# Shaping an antibody Fv against a DUF2795 protein

The target is a DUF2795 domain-containing protein from unclassified Halobacteriales.

Target sequence: MRINDTYDAFEQTYSYPVDRETVIETMGDRTVESPHGTNETIAEILTRAETETYETSRDLCDVFAGHLSDQYIGRKFYDDRGDNVGTTPNTRT

Starting Fv, numbered sequentially along each chain: VH: EVQLVQSGAEVKKPGSSVKVSCKASGYNFRKAVDSWVRQAPGQGLEWMGVIFNILGITNYAQKFQGRVTITADESTSTAYMELSSLRSEDTAVYYCARGPFDSSDSLDYWGQGTLVTVSS VL: NFMLTQPHSVSESPGKTVTISCTRSSGSIGDGYVQWYQQRPGSAPTTVIYENNKRPSGVPDRFSGSIDSSSNSASLTISGLKTEDEADYYCQSLDISSSSLVFGGGTKLTVL

The two are predicted to dock like this:
């Protein structure tokens, strides 16, 4: 599943608050597509974080996005010192 | 429907700064990245930088590092590009362009462009 | 860091086929996706091809994209050429090493 589809799944699937164990048990084995490298699972991404409880879907999405490996965003070669470092819209198929 | 509406044309003196706004509607702010691309008169497209909206992380083209600042405000769904220490060579149309976070390579929606003229 | 090189201009007659090339200077063309943008005079660019060969909704199927590893290039092909296709065309790819978008220099298509 793509990153933006993963956000939709987090918003639509759970009643909040939800714990990491529940998310891993229900979705943890699903792969997240990377345009530039090896795909990772939702479990691999979430277990990098210390956060174990998500109060809102926004909190879960923020933890998920904040722990994506660099191949998802193409920034591993620049540091983050404030200068770091793309229809119709009716869409793509 | 997705729309990106930019602030109006500006005339600036060398050494000053300009801040261009880009308000988006019909698009989820957190699923988006916002890039800025400029085009000098009669010239090609030049990428300036990007903000990854959900992360608040920026990446700038080396040519503009130290002069460009890209920010975004989720509450208004508005991205901003500020270019400082303006020179006559900075005269261009400045575009905001928005793509999905999971496809940062592609610029799916473009603003109408903002002409910035730098003249003494 | 790489550059994308396009011919400065191309021209062809209505109803014919034109191909616009986009050659990558270093690394492989296949290392990143290639997009193509159309820009009519006085207008913002619009996407005609993304992810090498995909068309956004509303782009006619006479627009096609491809990549070729042997020439290290991408191509935009427009068949059944119409006068409304007269525009500037830009290829674009991500340079992963610098996390920067790279544009080709642009090609002016004239339909005579």
């Amino acid at each position: 599943m793509r990153i933006n589809d993963t956000y939709d799944a987090f918003e639509q699937t759970y009643s909040y608050p939800v714990d990491r164990e529940t998310v891993i048990e229900t979705m943890g084995d699903r792969t997240v597509e990377s345009p530039h490298g090896t795909n990772e699972t939702i479990a691999e991404i979430l277990t990098r974080a210390e956060t174990e409880t998500y109060e809102t879907s926004r909190d879960l999405c923020d933890v998920f996005a904040g722990h994506l490996s660099d191949q998802y965003i193409g920034r591993k070669f620049y540091d983050d010192r404030g200068d770091n470092v793309g229809t119709t819209p009716n869409t793509r198929t | 429907e997705v729309q990106l509406v930019q602030s109006g044309a500006e005339v600036k003196k060398p050494g000053s700064s300009v801040k261009v706004s880009c308000k988006a509607s019909g698009y989820n702010f957190r699923k988006a990245v916002d890039s800025w691309v400029r085009q000098a008169p009669g010239q090609g497209l030049e990428w300036m930088g990007v903000i990854f909206n959900i992360l608040g992380i920026t990446n700038y083209a080396q040519k503009f590092q130290g002069r460009v600042t890209i920010t975004a405000d989720e509450s208004t769904s508005t991205a901003y590009m500020e270019l400082s220490s303006l020179r006559s060579e900075d005269t261009a149309v400045y575009y905001c362009a928005r793509g999905p976070f999971d496809s940062s390579d592609s610029l799916d929606y473009w603003g109408q462009g903002t002409l910035v003229t730098v003249s003494s | 860091n790489f550059m994308l090189t396009q011919p400065h201009s191309v021209s062809e007659s209505p109803g014919k086929t034109v191909t616009i090339s986009c050659t990558r200077s270093s690394g492989s063309i296949g290392d990143g996706y290639v997009q193509w943008y159309q820009q009519r005079p006085g207008s913002a660019p619009t996407t005609v091809i993304y992810e090498n060969n995909k068309r956004p909704s509303g782009v006619p199927d006479r627009f096609s994209g491809s990549i070729d590893s042997s020439s290290n290039s991408a191509s935009l092909t427009i068949s059944g050429l119409k006068t409304e296709d007269e525009a500037d065309y830009y290829c674009q790819s991500l340079d992963i090493s610098s996390s920067s978008l790279v544009f080709g220099g642009g090609t002016k298509l004239t339909v005579l």

Every structure and outcome here comes from computation, and no affinity has been measured.

## The heavy loops and the target helices

The first design combines heavy F52L and D102Q, and predicted affinity falls. In the starting Fv, heavy F52 rests against target I73, while heavy D102 forms a salt bridge with target R2 and a hydrogen bond to the N4 backbone. Leucine shrinks the first contact surface and glutamine removes the charge. Either could matter, but the variant cannot be placed reliably, so its contacts are unknown.

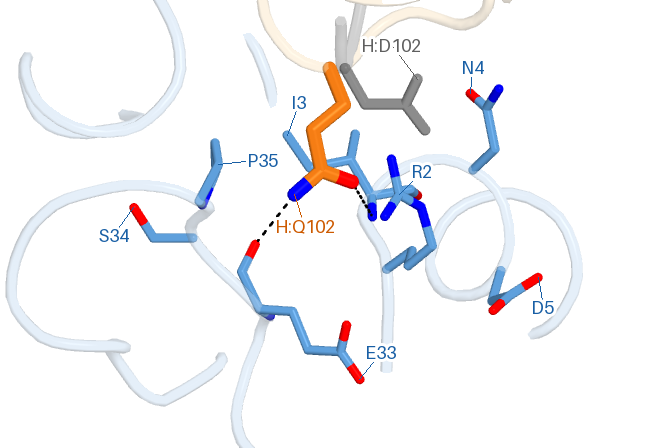
Heavy D102Q, with the old side chain in gray, the new one in orange, and target residues including R2, I3 and N4 in blue. Throughout, dashed lines are the polar contacts of just the one model drawn; the text counts only contacts that most of the models share.

With heavy R30D alone, computed binding goes down. Heavy R30 lies against the like-charged target R58, so an acid might look attractive here. However, the arginine also pairs with target D62. No dependable pose emerges, but aspartate probably turns that attraction into repulsion.

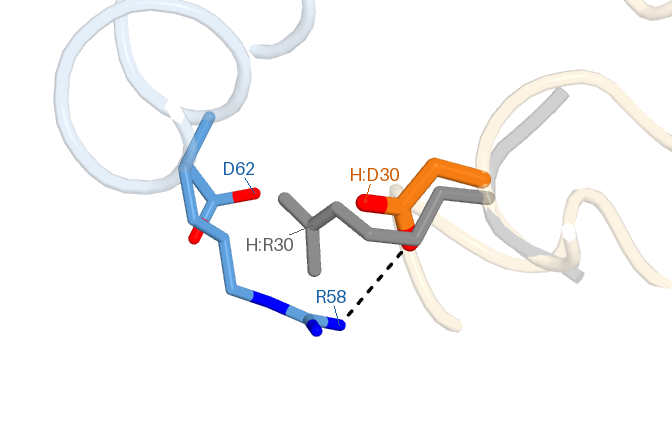
Heavy R30D beside target R58 and D62.

Heavy P100S with L107Q is predicted to destabilize the complex. Heavy P100 only grazes target N4, heavy L107 has no lasting target contact, and the new pose is uncertain. Contacts explain little here, though these residues may support the shape of CDR-H3.

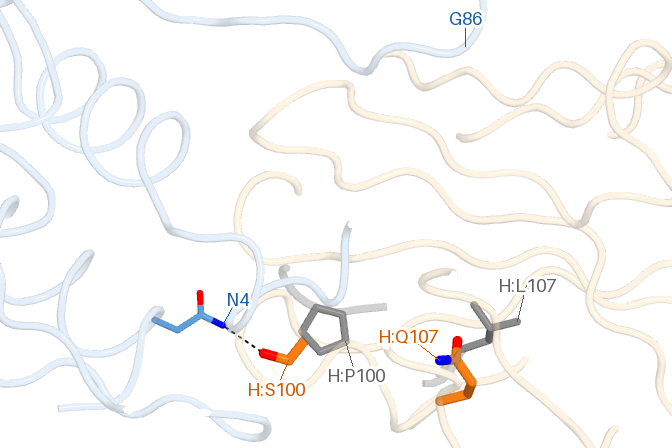
Heavy P100S and L107Q with target N4 and G86.

Next come heavy K31R and I54Q, and predicted affinity rises. Like the lysine, heavy R31 lies against target N4 and Y7. It loses a backbone hydrogen bond to N4, but its broad guanidinium group now pairs with E11 as well as D8.

Heavy I54 offers only nonpolar contact with target Y7, C61 and A65. Glutamine stays against Y7 and hydrogen-bonds to Y7, D62 and the C61 backbone, suggesting that this site has polar groups to satisfy. The pose also shifts, bringing heavy I57 against target F77. Neither change can be credited alone, and both enter the working design.

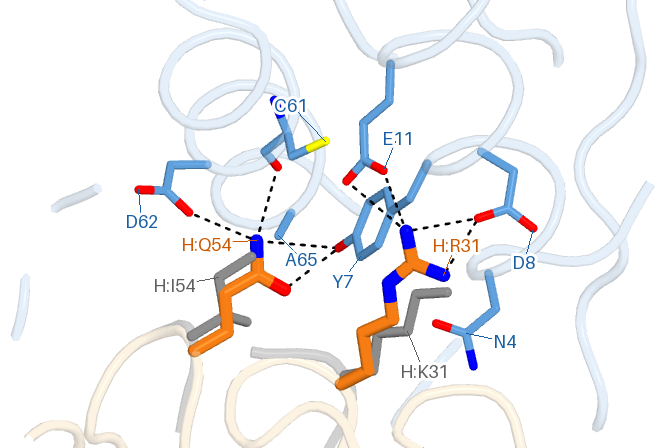
Heavy K31R and I54Q among target Y7, D8, E11, C61 and D62.

## The nonpolar patch around target I3 and I73

Computed binding drops sharply with heavy L55G and F101K. In the working design, heavy L55 covers target A65, and heavy F101 nestles among target I3, L68 and I73. The variant has no trustworthy pose. Glycine removes a packing side chain and lysine brings charge to a greasy patch, both plausible costs.

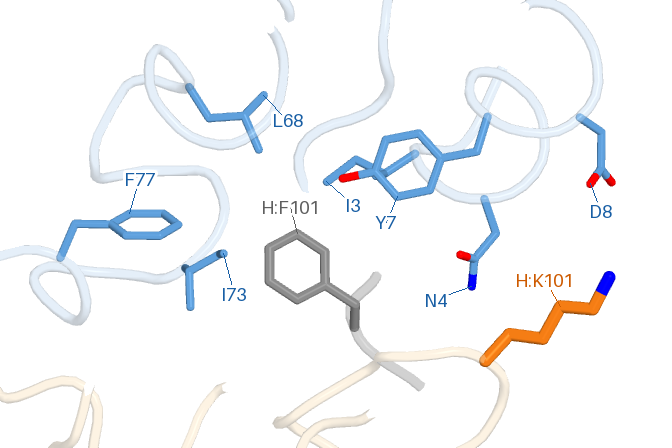
Heavy F101K, overlaid on the earlier pose, near target I3, L68 and I73.

Pairing heavy I57L with F101P is predicted to destabilize the complex severely. Heavy I57 touches target F77 and heavy F101 occupies the nonpolar patch, but their replacements cannot be located with confidence. Proline offers little reach and restricts the backbone, which may distort CDR-H3, although the leucine could also contribute.

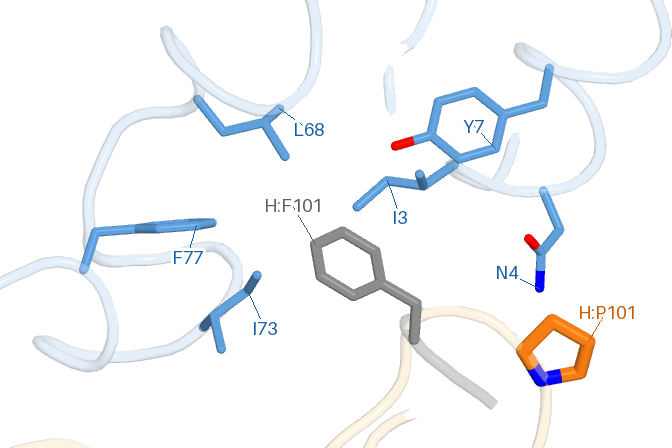
Heavy F101P, overlaid on the earlier pose, near target I3, L68 and I73.

## CDR-H1 and its neighbors

Heavy R30K and R31K together make predicted affinity fall steeply. The arginines form salt bridges with target D62 and with D8 and E11, respectively, while the lysine version finds no convincing pose. Charge is conserved, so arginine's reach and hydrogen-bonding geometry probably matter at one or both positions.

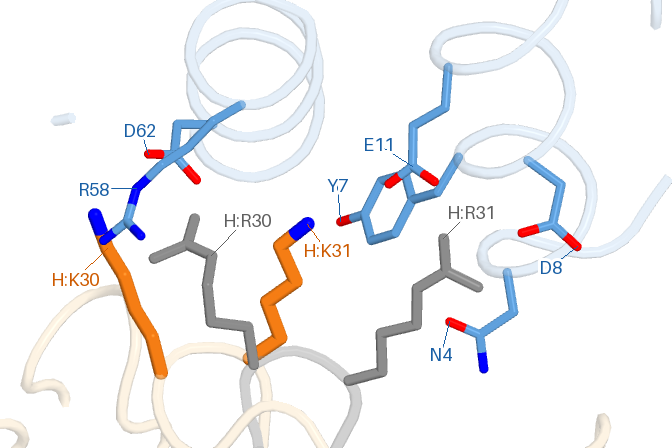
Heavy R30K and R31K, overlaid on the earlier pose, with target D8, E11, R58 and D62.

When heavy R30K comes with D105P, computed binding again goes far down. Heavy D105 has no persistent target contact, and the variant's placement is unresolved. Lysine may pair less well with target D62, or proline may strain CDR-H3.

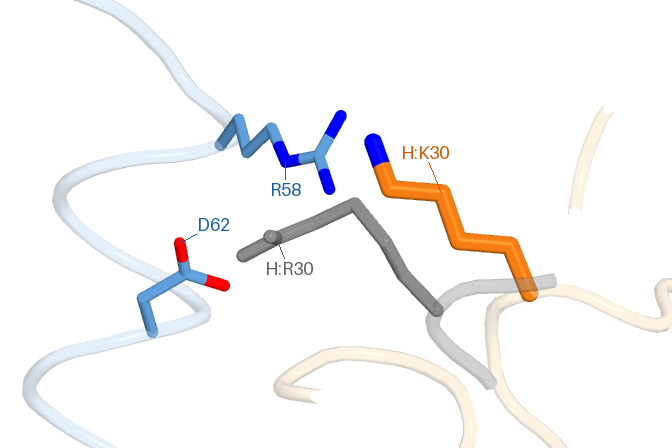
Heavy R30K next to target R58 and D62.

Heavy R31K plus Q54V brings a large fall in predicted affinity. There is no reliable pose to inspect, but valine cannot make glutamine's hydrogen bonds to target Y7, C61 and D62. Lysine may also give up the bridge to target E11.

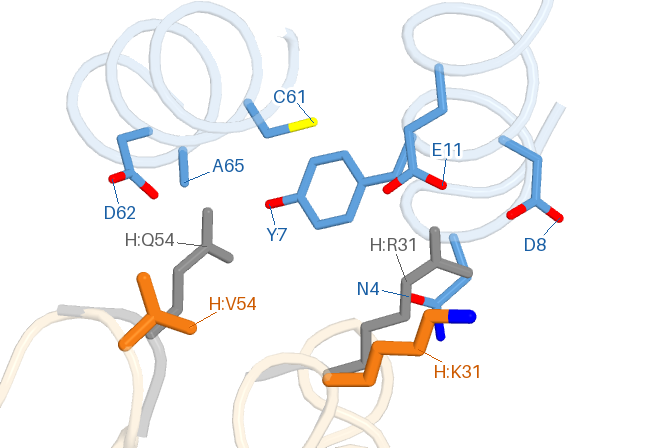
Heavy R31K and Q54V, overlaid on the earlier pose, with target Y7, D8, E11 and D62.

The combination of heavy F52L and L55R is predicted to destabilize the complex greatly. The original side chains lean on target I73 and A65, respectively, and the new contacts are undetermined. Losing the aromatic ring, or putting a bulky charge against alanine, could spoil this nonpolar fit.

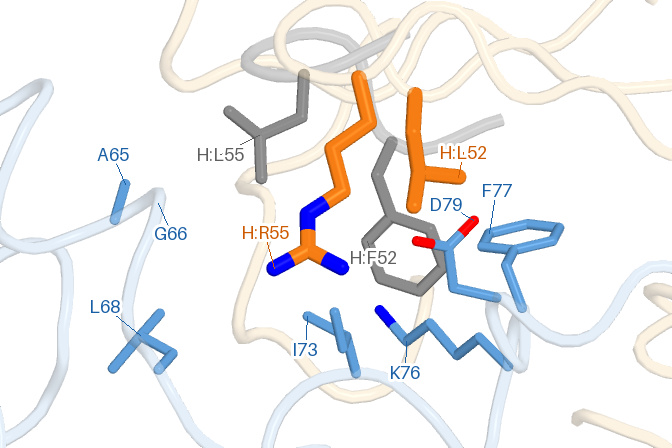
Heavy F52L and L55R near target A65, I73 and F77.

## CDR-H3 and the light-chain edge

Heavy D105A with S106A leaves computed binding about level. Neither position holds the target steadily before or after. In a shifted pose, heavy S103 meets target P35 while light Y33 leaves it, and heavy D102 loses contact with target I3 and a hydrogen bond to N4. These exchanges may roughly cancel, and the alanines are not kept.

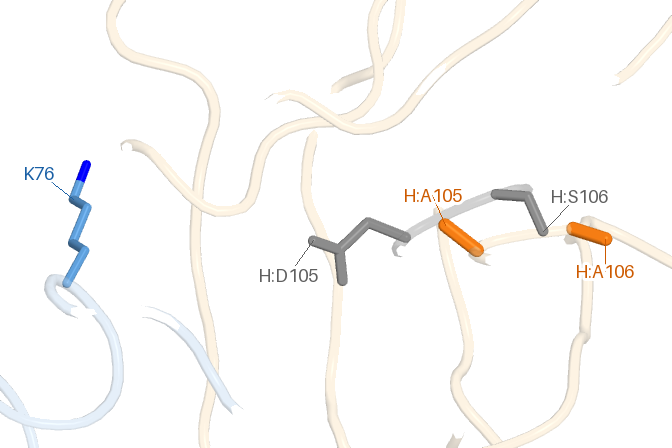
Heavy D105A and S106A with target K76.

On its own, heavy F101L raises predicted affinity. Phenylalanine contacts target I3, L68 and I73, whereas leucine settles against I3 and Y7 as the pose adjusts. A smaller, flexible side chain may seat better while keeping the patch nonpolar, without lysine's charge or proline's backbone constraint. The working design takes this change.

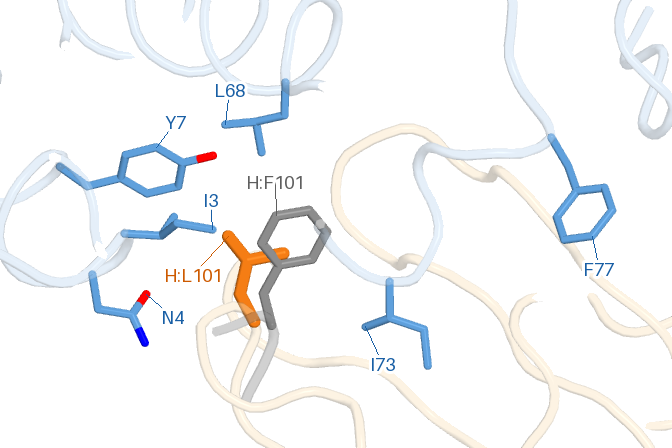
Heavy F101L among target I3, Y7, L68 and I73.

Heavy S104R with light I96L is predicted to stabilize the complex. Serine only brushes target I73, but the longer arginine lies along Y72 and I73 and hydrogen-bonds to the D70 backbone. Light L96 retains the contact with target H36 and adds Q71. The pose moves too, bringing heavy D105 against target H36. The wider footprint plausibly explains the gain, and both changes carry forward with their separate shares unknown.

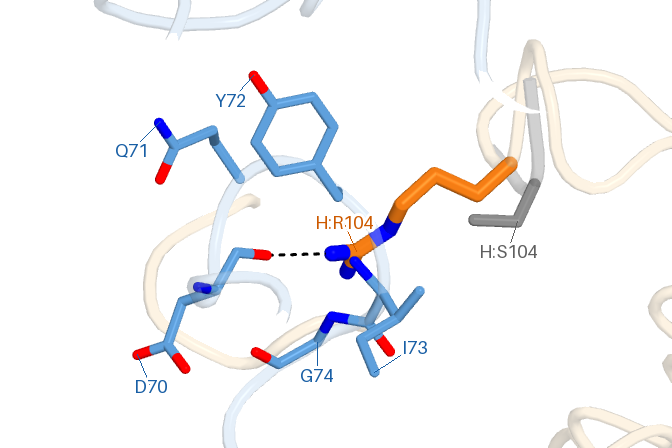
Heavy S104R beside target D70, Y72 and I73.

## In and around CDR-H2 and CDR-H3

Predicted affinity is essentially unchanged by heavy G56S and S106A. That fits two positions with no consistent target contact in either form. The working design stays as it is.

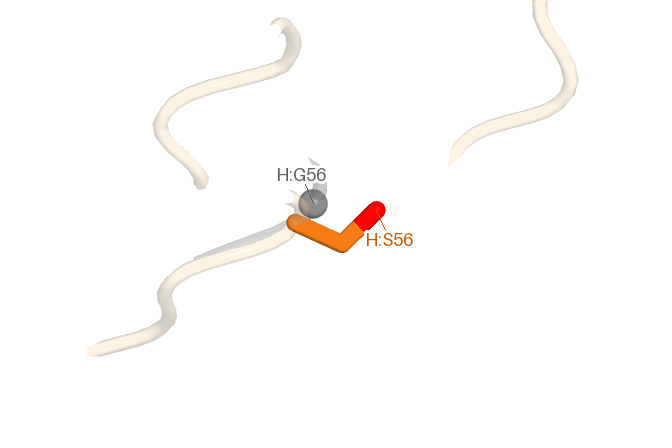
Heavy G56S, with no target residue near enough to draw.

With heavy Q54H and D102W, computed binding plunges. Heavy Q54 has its hydrogen bonds to target Y7, C61 and D62, while heavy D102 bonds to target N4 and the I3 and N4 backbone. The variant yields no credible pose. Rigid, bulkier rings probably struggle to reproduce one or both polar arrangements.

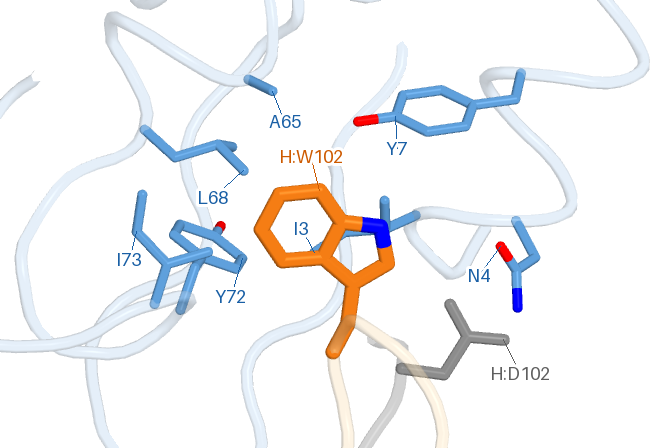
Heavy D102W, overlaid on the earlier pose, near target I3, N4 and Y7.

Heavy Q54I and R104S restore two starting residues, and predicted affinity falls a long way. Isoleucine still touches target Y7 and reaches A65, but glutamine's hydrogen bonds are gone. Serine merely skims target Y72 and lacks the bond to D70. Heavy L55 also loses contact with target D62, and light D31 loses its backbone hydrogen bond to target H36. This supports the value of heavy Q54 and R104 as a pair.

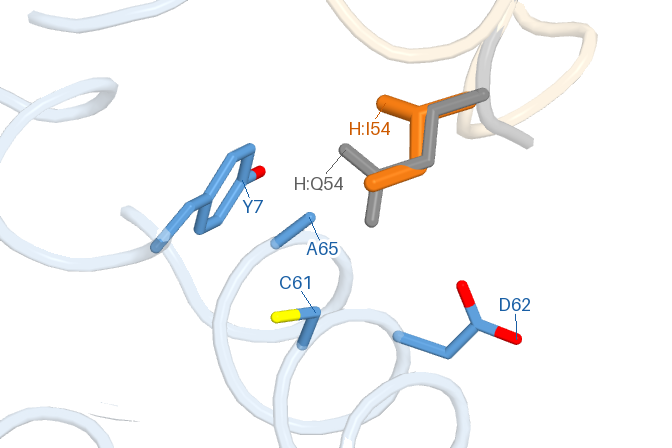
Heavy Q54I with target Y7, C61, D62 and A65.

Heavy G56S paired with D108H sends computed binding up, and both join the working design. Neither position engages the target steadily before or after, so contacts do not explain the gain. G56S appears earlier in a neutral pair, which hints at a role for D108H without isolating it.

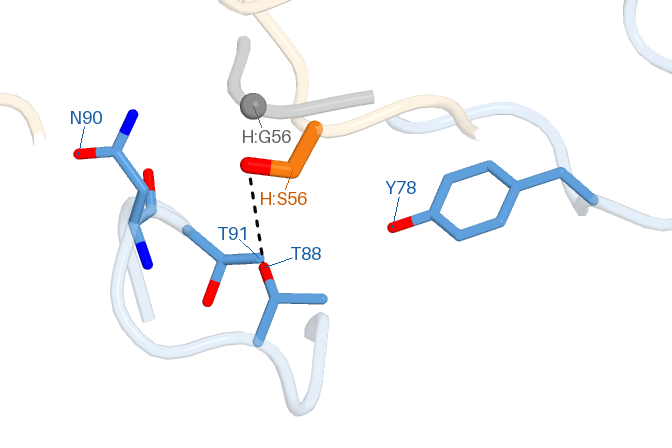
Heavy G56S with target Y78, T88, N90 and T91.

## The whole interface

The best design carries heavy K31R, I54Q, G56S, F101L, S104R and D108H, plus light I96L. Its predicted binding is far stronger than that of the starting Fv, and its interface is modelled with confidence.

Final sequence: VH: EVQLVQSGAEVKKPGSSVKVSCKASGYNFRRAVDSWVRQAPGQGLEWMGVIFNQLSITNYAQKFQGRVTITADESTSTAYMELSSLRSEDTAVYYCARGPLDSRDSLHYWGQGTLVTVSS VL: NFMLTQPHSVSESPGKTVTISCTRSSGSIGDGYVQWYQQRPGSAPTTVIYENNKRPSGVPDRFSGSIDSSSNSASLTISGLKTEDEADYYCQSLDLSSSSLVFGGGTKLTVL

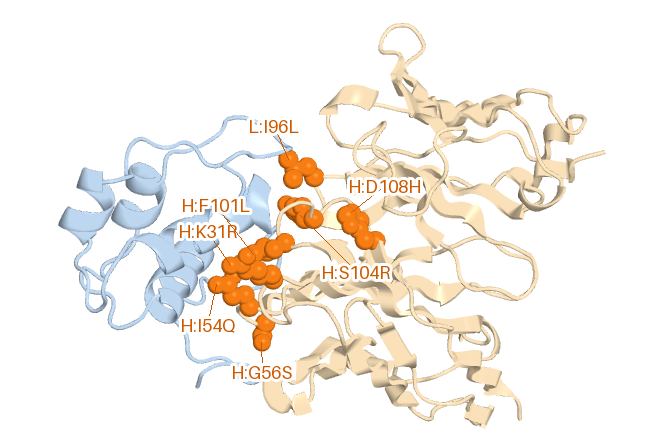
The final complex, with the target pale blue, the binder pale orange and the changed side chains as orange spheres.

The predictions favor a binder that combines directional polar contacts with compact nonpolar packing. Arginines at heavy 30 and 31 suit the target acids D62, D8 and E11. Glutamine at heavy 54 supplies hydrogen bonds around target Y7 and D62, aspartate at heavy 102 meets the target backbone at I3 and N4, and arginine at heavy 104 reaches target D70, Y72 and I73.

For packing, they favor leucine at heavy 101, the only gain traced to a single change, alongside heavy F52 and L55, with light L96 against target H36.

They disfavor an acid at heavy 30. On the less direct evidence of paired changes, they also argue against lysine at heavy 30 or 31, leucine at 52, nonpolar residues or histidine at 54, glycine or arginine at 55, lysine or proline at 101, glutamine or tryptophan at 102, and polar replacements for heavy P100 and L107.